# Fitting a minibinder to thioredoxin

An exposed tryptophan sits beside the active-site cysteines of bacterial thioredoxin, the target of this 74-residue minibinder. All structures and outcomes here are computed predictions, with no binding measurements behind them.

Target sequence: MANNNVVSLGDDTFKQEVLEATGPILVDFWAPWCGPCKMLGPVVEELAGDYQGKAKICKLNVDESSKTAGEFGVMSIPTMVVFKDGKEVNRLVGFMPKANIAKVLDQIL

Starting binder: QSDYEEEEVYREAVEFIRREIRRYLRDVLEDPDTVADAVFIKRLRSGRRVPLELEFTYDPERDRVRVLDYEFIR

Computed backbone of the complex, before any changes:
């Protein structure tokens, strides 16, 4: 229901959905056993709604897609990696309020 | 597992977070009262992973990370 706006990624789809896409993209690296990741989930869903048509909001489960998590050096979760036109331009480490994340996204619209 | 391994994980996690603050988060975590929460997931040399949750703040005036609490996830 509410999750339709957040694109679920895997090792097989990351290149197409993120690296070959244009525009701003946020990827939430997470795991289901991670408490702060679960707290961030609703925040990321709100951002996906707020930024519909402006930024693509994605998530990637690090236990299911360890190749991609490793390639981007994700050593803590949640980590939100921010891309513009297929290139990493920023990272956010840890759960934090929606406003802090929105500030970063607004800088690259 | 051993106390030495957990001490090593803690030191690595704190150093990692300080490095990330300096590189990426300085302008994002401007308020020293904003609490961030993350789980450090790096594998030990043995291949075993000892996840460590950290709660921390950042003081931009002093360029200082303060760890408020931590918990190893078993």
């Amino acid at each position: 229901m509410a999750n339709n706006n957040v694109v679920s990624l895997g090792d097989d789809t990351f290149k197409q959905e993120v690296l070959e896409a244009t525009g701003p993209i946020l990827v939430d690296f997470w795991a289901p056993w991670c408490g702060p990741c679960k707290m961030l989930g609703p925040v990321v869903e709100e951002l996906a709604g707020d930024y519909q048509g402006k930024a693509k909001i994605c998530k990637l489960n690090v236990d299911e897609s360890s190749k991609t998590a490793g390639e981007f050096g994700v050593m803590s979760i949640p980590t939100m990696v921010v891309f513009k036109d297929g290139k990493e331009v920023n990272r956010l480490v840890g759960f934090m309020p929606k406003a802090n994340i929105a500030k970063v996204l607004d800088q690259i619209l | 597992q051993s106390d030495y391994e957990e001490e090593e994980v803690y030191r690595e996690a704190v150093e990692f977070i300080r490095r990330e603050i300096r590189r990426y988060l300085r302008d994002v975590l401007e308020d020293p009262d904003t609490v961030a929460d993350a789980v450090f997931i790096k594998r030990l040399r043995s291949g075993r992973r000892v996840p460590l949750e950290l709660e921390f703040t950042y003081d931009p005036e002093r360029d200082r990370v303060r760890v408020l609490d931590y918990e190893f996830i078993r």

That tryptophan is target W33. The binder's first strand runs past it, forming backbone hydrogen bonds with target M75, I77 and F95. A second strand lies alongside, and a helix reaches across target N90 to V93 toward target N100 and K103. Below, residues belong to the binder unless marked as the target's. Each mutant is made from, and compared with, the best design so far, called the incumbent.

## The first strand and the helix

The first mutant carries A36I, D37Y and K42F, all in the first strand. A36 grazes target F95, D37 rests on target P36 while bonding to the backbone of target F95, and K42 lies against target M75.

Together they are predicted to stabilize the complex, and this mutant becomes the incumbent. I36 reaches target G94 and M96, Y37 adds packing against target F95, and F42 stays on target M75. Nonpolar side chains probably suit this greasy surface, though no single substitution can take the credit.

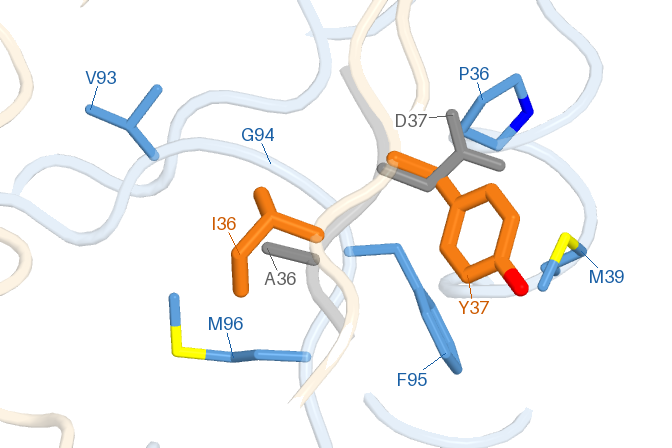
D37Y and A36I near target P36, G94, F95 and M96, with old side chains gray, new ones orange and target residues blue. These views use one predicted model apiece and draw its polar contacts as dashes; the text counts only contacts that most of the models share.

Y24D and L29T alter a helix tyrosine lying on target R91 and a loop leucine that skims target N100. The pair is expected to hurt badly. Both contacts persist, but T34 leaves target P97. Aspartate's charge may be a poor substitute for a broad ring against the arginine.

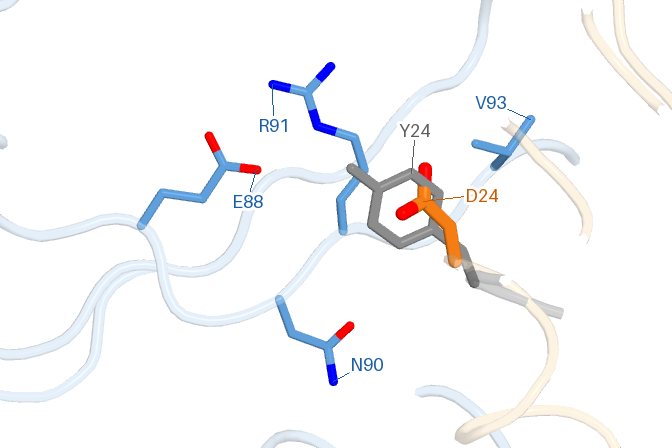
Y24D beside target N90 and R91.

## Around the tryptophan

Next come F16H, V39D and F40I. F16 contacts target M75, F40 meets target S76, and V39 nestles among target W33, C34 and P36. This mutant is predicted to destabilize the complex. H16 and D39 keep their partners, while I40 makes only glancing contact. Placing a carboxylate in a nonpolar patch is one likely cost.

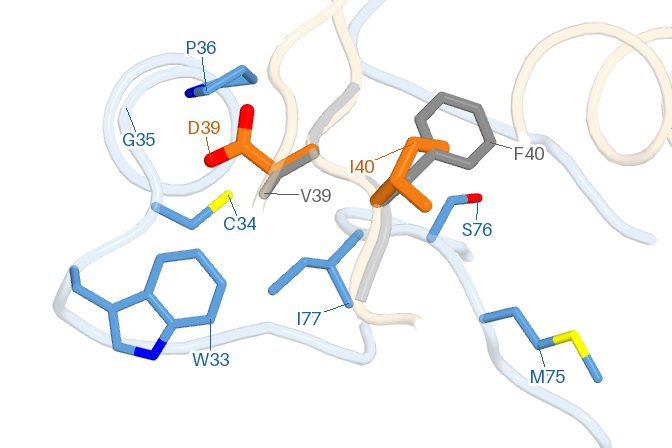
V39D and F40I with target W33, C34, P36, M75 and S76.

I41V and E53D each shorten a side chain: I41 touches target W33, M75 and I77, and second-strand E53 rests on target P36. The trimming is expected to hurt. V41 keeps its backbone bond but packs only against target W33, and D53 hardly reaches target P36, suggesting that length matters at one or both positions.

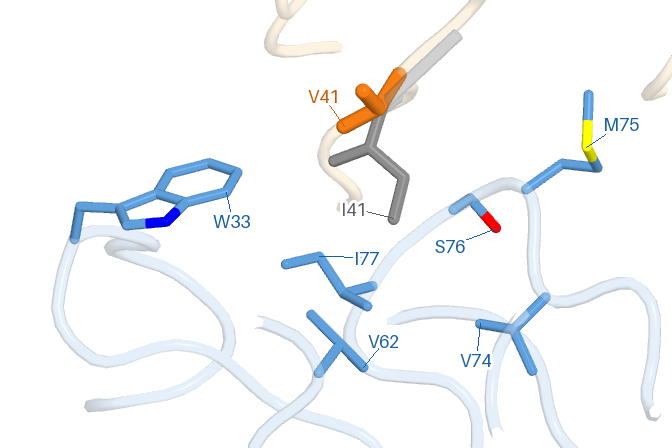
I41V among target W33, M75 and I77.

I36A and F40Y change strand residues that contact target G94 and M96, and target S76, respectively. The prediction is a less stable complex. A36 only brushes target F95, and Y40 shifts onto target M75 as I41 and F42 lose their packing there. Either loss could contribute.

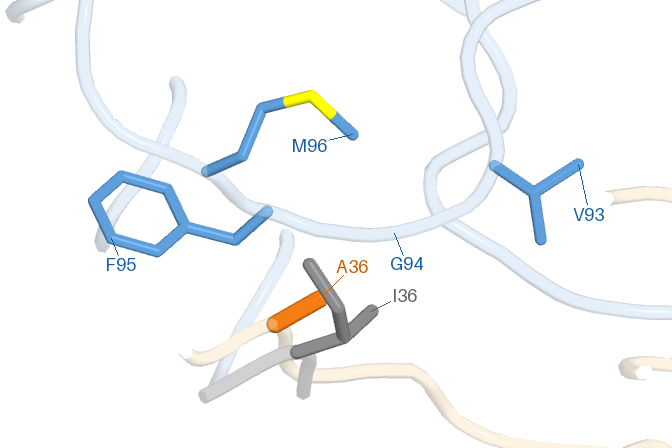
I36A beside target G94, F95 and M96.

Another strand mutant combines Y37M, V39W and F42Y. Y37 covers target P36 and F95, V39 sits by target W33, and F42 touches target M75. These substitutions are expected to hurt. M37 trades packing on target F95 for target M39, W39 keeps valine's partners, and Y42 loses steady contact. I41 also loses its backbone bond to target M75, so the bulky tryptophan may be prying the strand away.

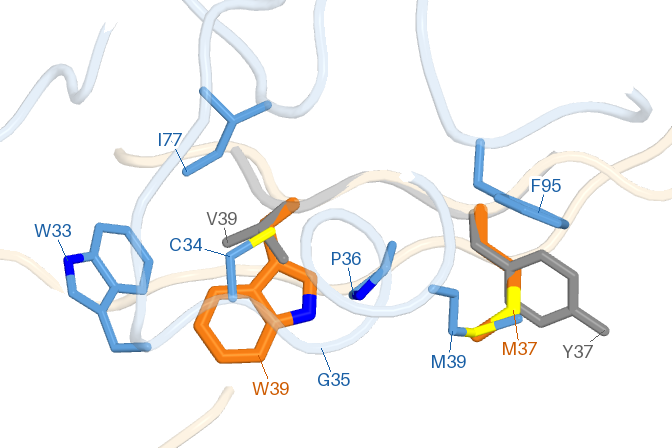
V39W and Y37M near target W33, P36, M39 and F95.

## The helix end and the active-site loop

Y24E, L25Y and E30Q replace the tyrosine on target R91, a leucine grazing target V93 and M96, and a glutamate salt-bridged to target K103. The set is predicted to destabilize the complex greatly. E24 merely skims target N90, Y25 finds no steady partner, and Q30 cannot form the salt bridge. Lost packing and lost charge pairing probably add up.

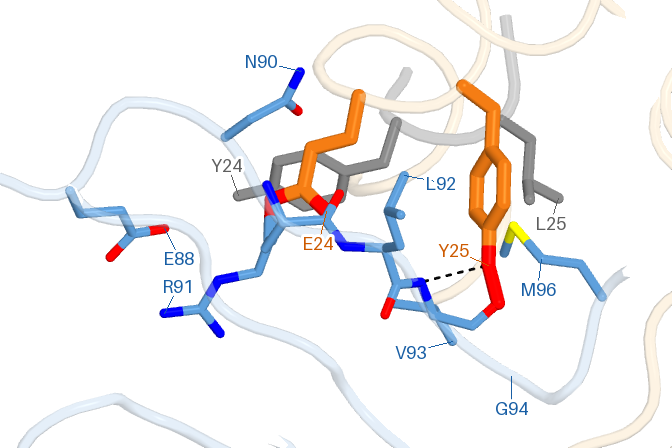
L25Y and Y24E facing target N90, R91, V93 and M96.

V28S is paired with V39W. V28, at the helix end, contacts target L92 and V104, while V39 meets target W33, C34 and P36. This combination is expected to hurt severely. S28 retains a backbone hydrogen bond to target N100 but loses the packing, likely leaving nonpolar surface uncovered. W39 keeps the same neighbors, though E53 comes off target P36.

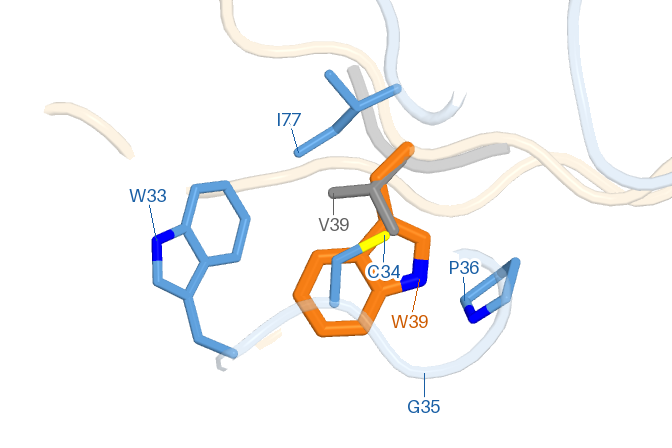
V39W against target W33, C34 and P36.

L25I and V39I put isoleucine where leucine brushes target V93 and M96 and where valine adjoins target W33. They are predicted to destabilize the complex. I25 has no steady contact and I39 keeps valine's partners, so the contacts explain little.

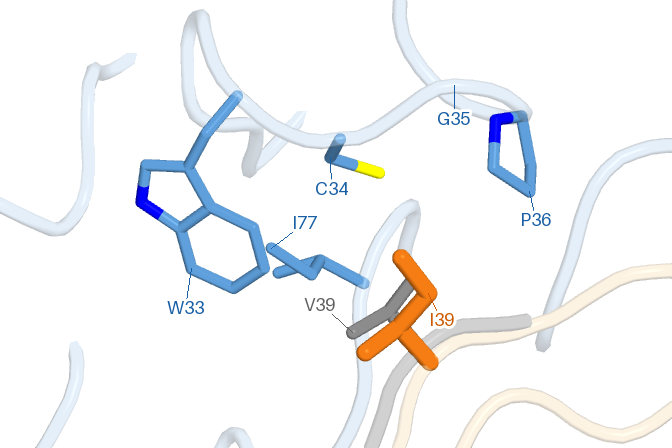
V39I next to target W33, C34 and P36.

## The strands and their flanks

In the Y10F, Y37D and F42L mutant, the original Y10 has no steady target contact, Y37 covers target P36 and F95, and F42 meets target M75. The changes are expected to hurt. L42 still reaches target M75, but I41 stops packing there. D37 keeps the backbone bond to target F95 without packing against it, a plausible source of the penalty.

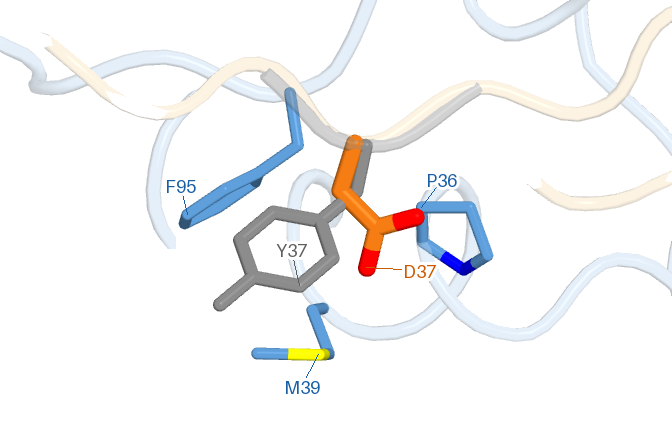
Y37D with target P36, M39 and F95.

I17M and F40Y change a helix residue with no steady target contact and the ring on target S76. This pair is expected to help, and it is carried forward in the new incumbent. M17 brushes target S76 and V93, Y40 settles on target M75, and F16 picks up target S76. Other contacts come and go, so the gain may reflect general repacking. Since F40Y also appeared in a losing mutant, it cannot be credited alone.

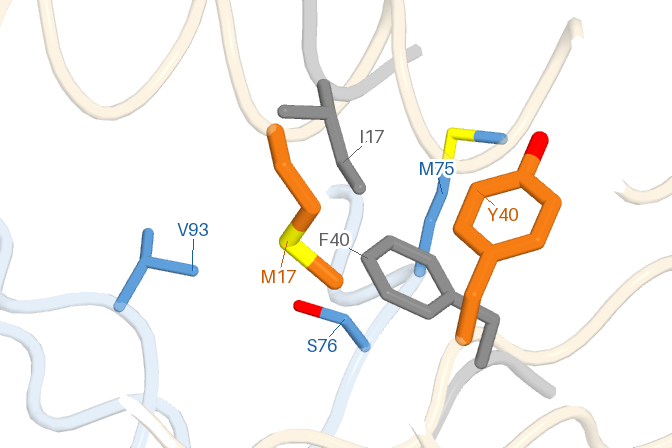
F40Y and I17M around target M75, S76 and V93.

R49L and I73V replace a second-strand arginine salt-bridged to target D63 and a loop residue grazing target W33. Predicted stability is essentially unchanged, and the incumbent stays. L49 loses contact, V73 still grazes, and I41 regains packing on target M75. The salt bridge may be worth little, or its loss may be offset.

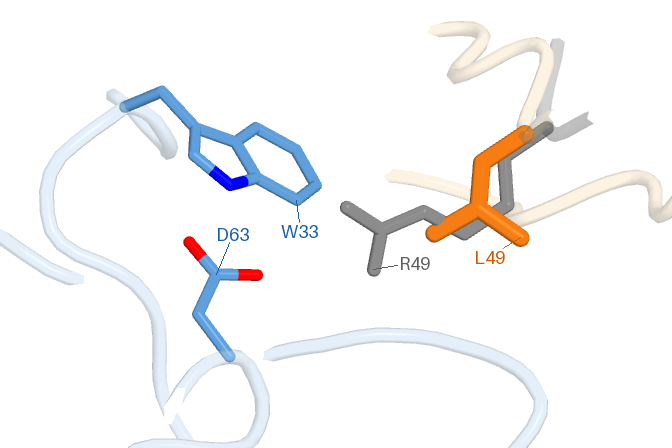
R49L near target W33 and D63.

I36A, Y37D and Y40F restore starting residues. In the incumbent, I36 touches target G94, Y37 spans target P36, M39 and F95, and Y40 lies on target M75. A large destabilization is predicted. A36 only skims target F95, D37 packs against target P36 alone, and F40 returns to target S76. Reduced nonpolar coverage is the likely cause.

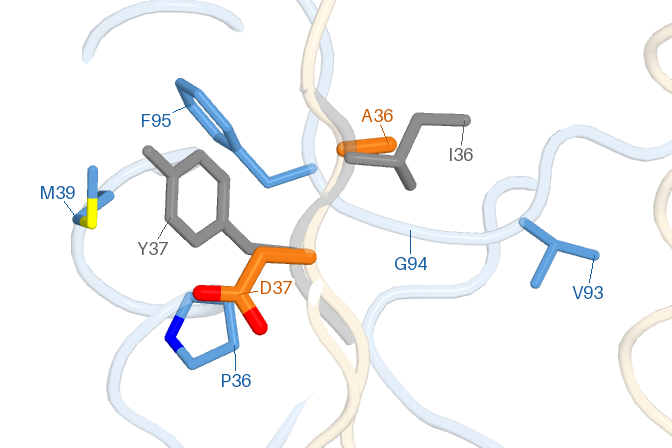
Y37D and I36A beside target P36, M39, G94 and F95.

I36A and Y37S replace the same isoleucine on target G94 and tyrosine across target P36, M39 and F95, leaving Y40 in place. This is expected to hurt too, though less. A36 and S37 lose the same packing as before. The milder result could reflect serine's neutrality, the retained Y40, or both.

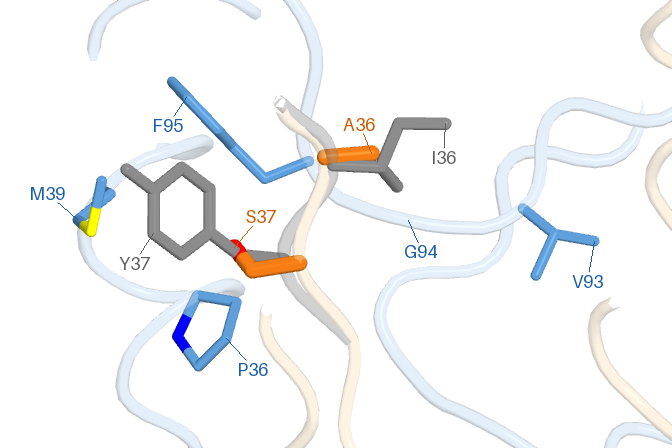
Y37S and I36A beside target P36, M39, G94 and F95.

## The middle of the helix and strand

E20W and A38V enlarge a helix residue on target V93 and a strand alanine lightly touching target P36, I77, P78 and G94. They are predicted to destabilize the complex sharply. W20 adds target R91 and V38 presses on target G94. Added contact evidently does not ensure a better fit, and position 38 may lack room for branching.

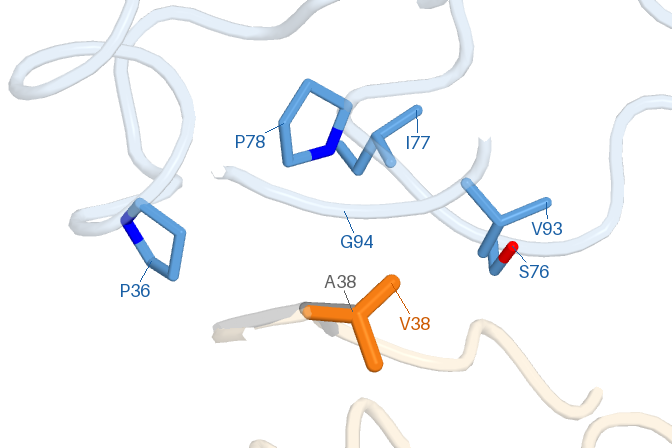
A38V amid target P36, I77, P78 and G94.

I21P, R49E and I73L affect a helix residue grazing target V93, the salt bridge to target D63, and a light contact with target W33. The mutant is expected to hurt binding. P21 and L73 sit more firmly on their partners, but E49 has none, and E20 and L25 lose their packing. Proline, lacking a backbone amide hydrogen, probably distorts the helix.

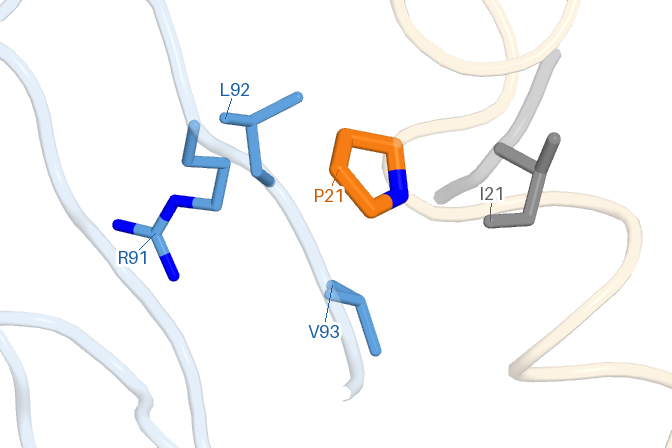
I21P by target R91, L92 and V93, with the old binder superimposed on the new pose.

A38T and I41R change the alanine near target I77 and P78 and the isoleucine resting on target W33 and I77. The complex is predicted to become far less stable. T38 hydrogen-bonds to the backbone of target I77, while R41 leaves that residue and takes over R49's salt bridge to target D63. These polar bonds probably fail to repay crowding or lost nonpolar packing.

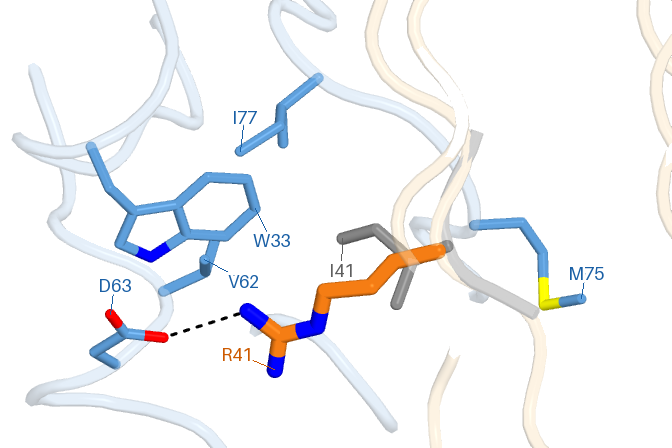
I41R with target W33, D63, M75 and I77.

## The whole interface

The best design carries I17M, A36I, D37Y, F40Y and K42F, and is predicted to form a far more stable complex than the starting binder.

Final binder: QSDYEEEEVYREAVEFMRREIRRYLRDVLEDPDTVIYAVYIFRLRSGRRVPLELEFTYDPERDRVRVLDYEFIR

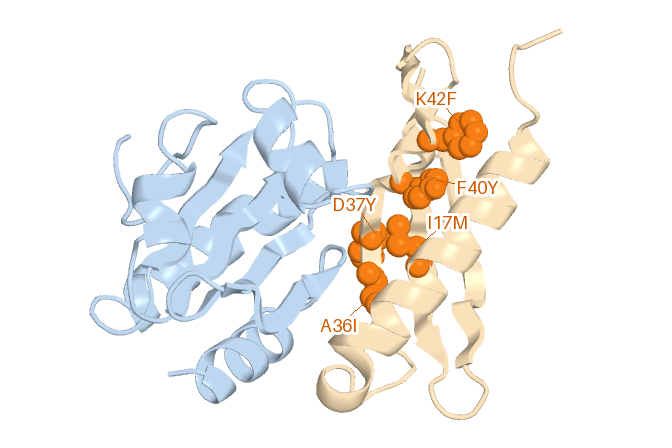
The final complex, with the target pale blue, the binder pale orange and side chains that differ from the start as orange spheres.

The predictions favor a binder strand that pairs with the backbone of target M75, I77 and F95 and covers the surrounding nonpolar surface. Because substitutions came in groups, individual preferences are inferences: isoleucine at 36, tyrosine at 37, a small alanine at 38, and valine at 39 and isoleucine at 41 against target W33, with aromatic rings at 16 and 40 by target M75.

Along the helix and following loop, they favor Y24 on target R91, nonpolar L25 and V28 near target L92 and V104, and acidic E30 opposite target K103. The salt bridge to target D63 appears dispensable. They argue against charged residues at 24, 37, 39 or 41, extra bulk at 38 or 39, smaller side chains at 28, 36 or 41, and proline within the helix.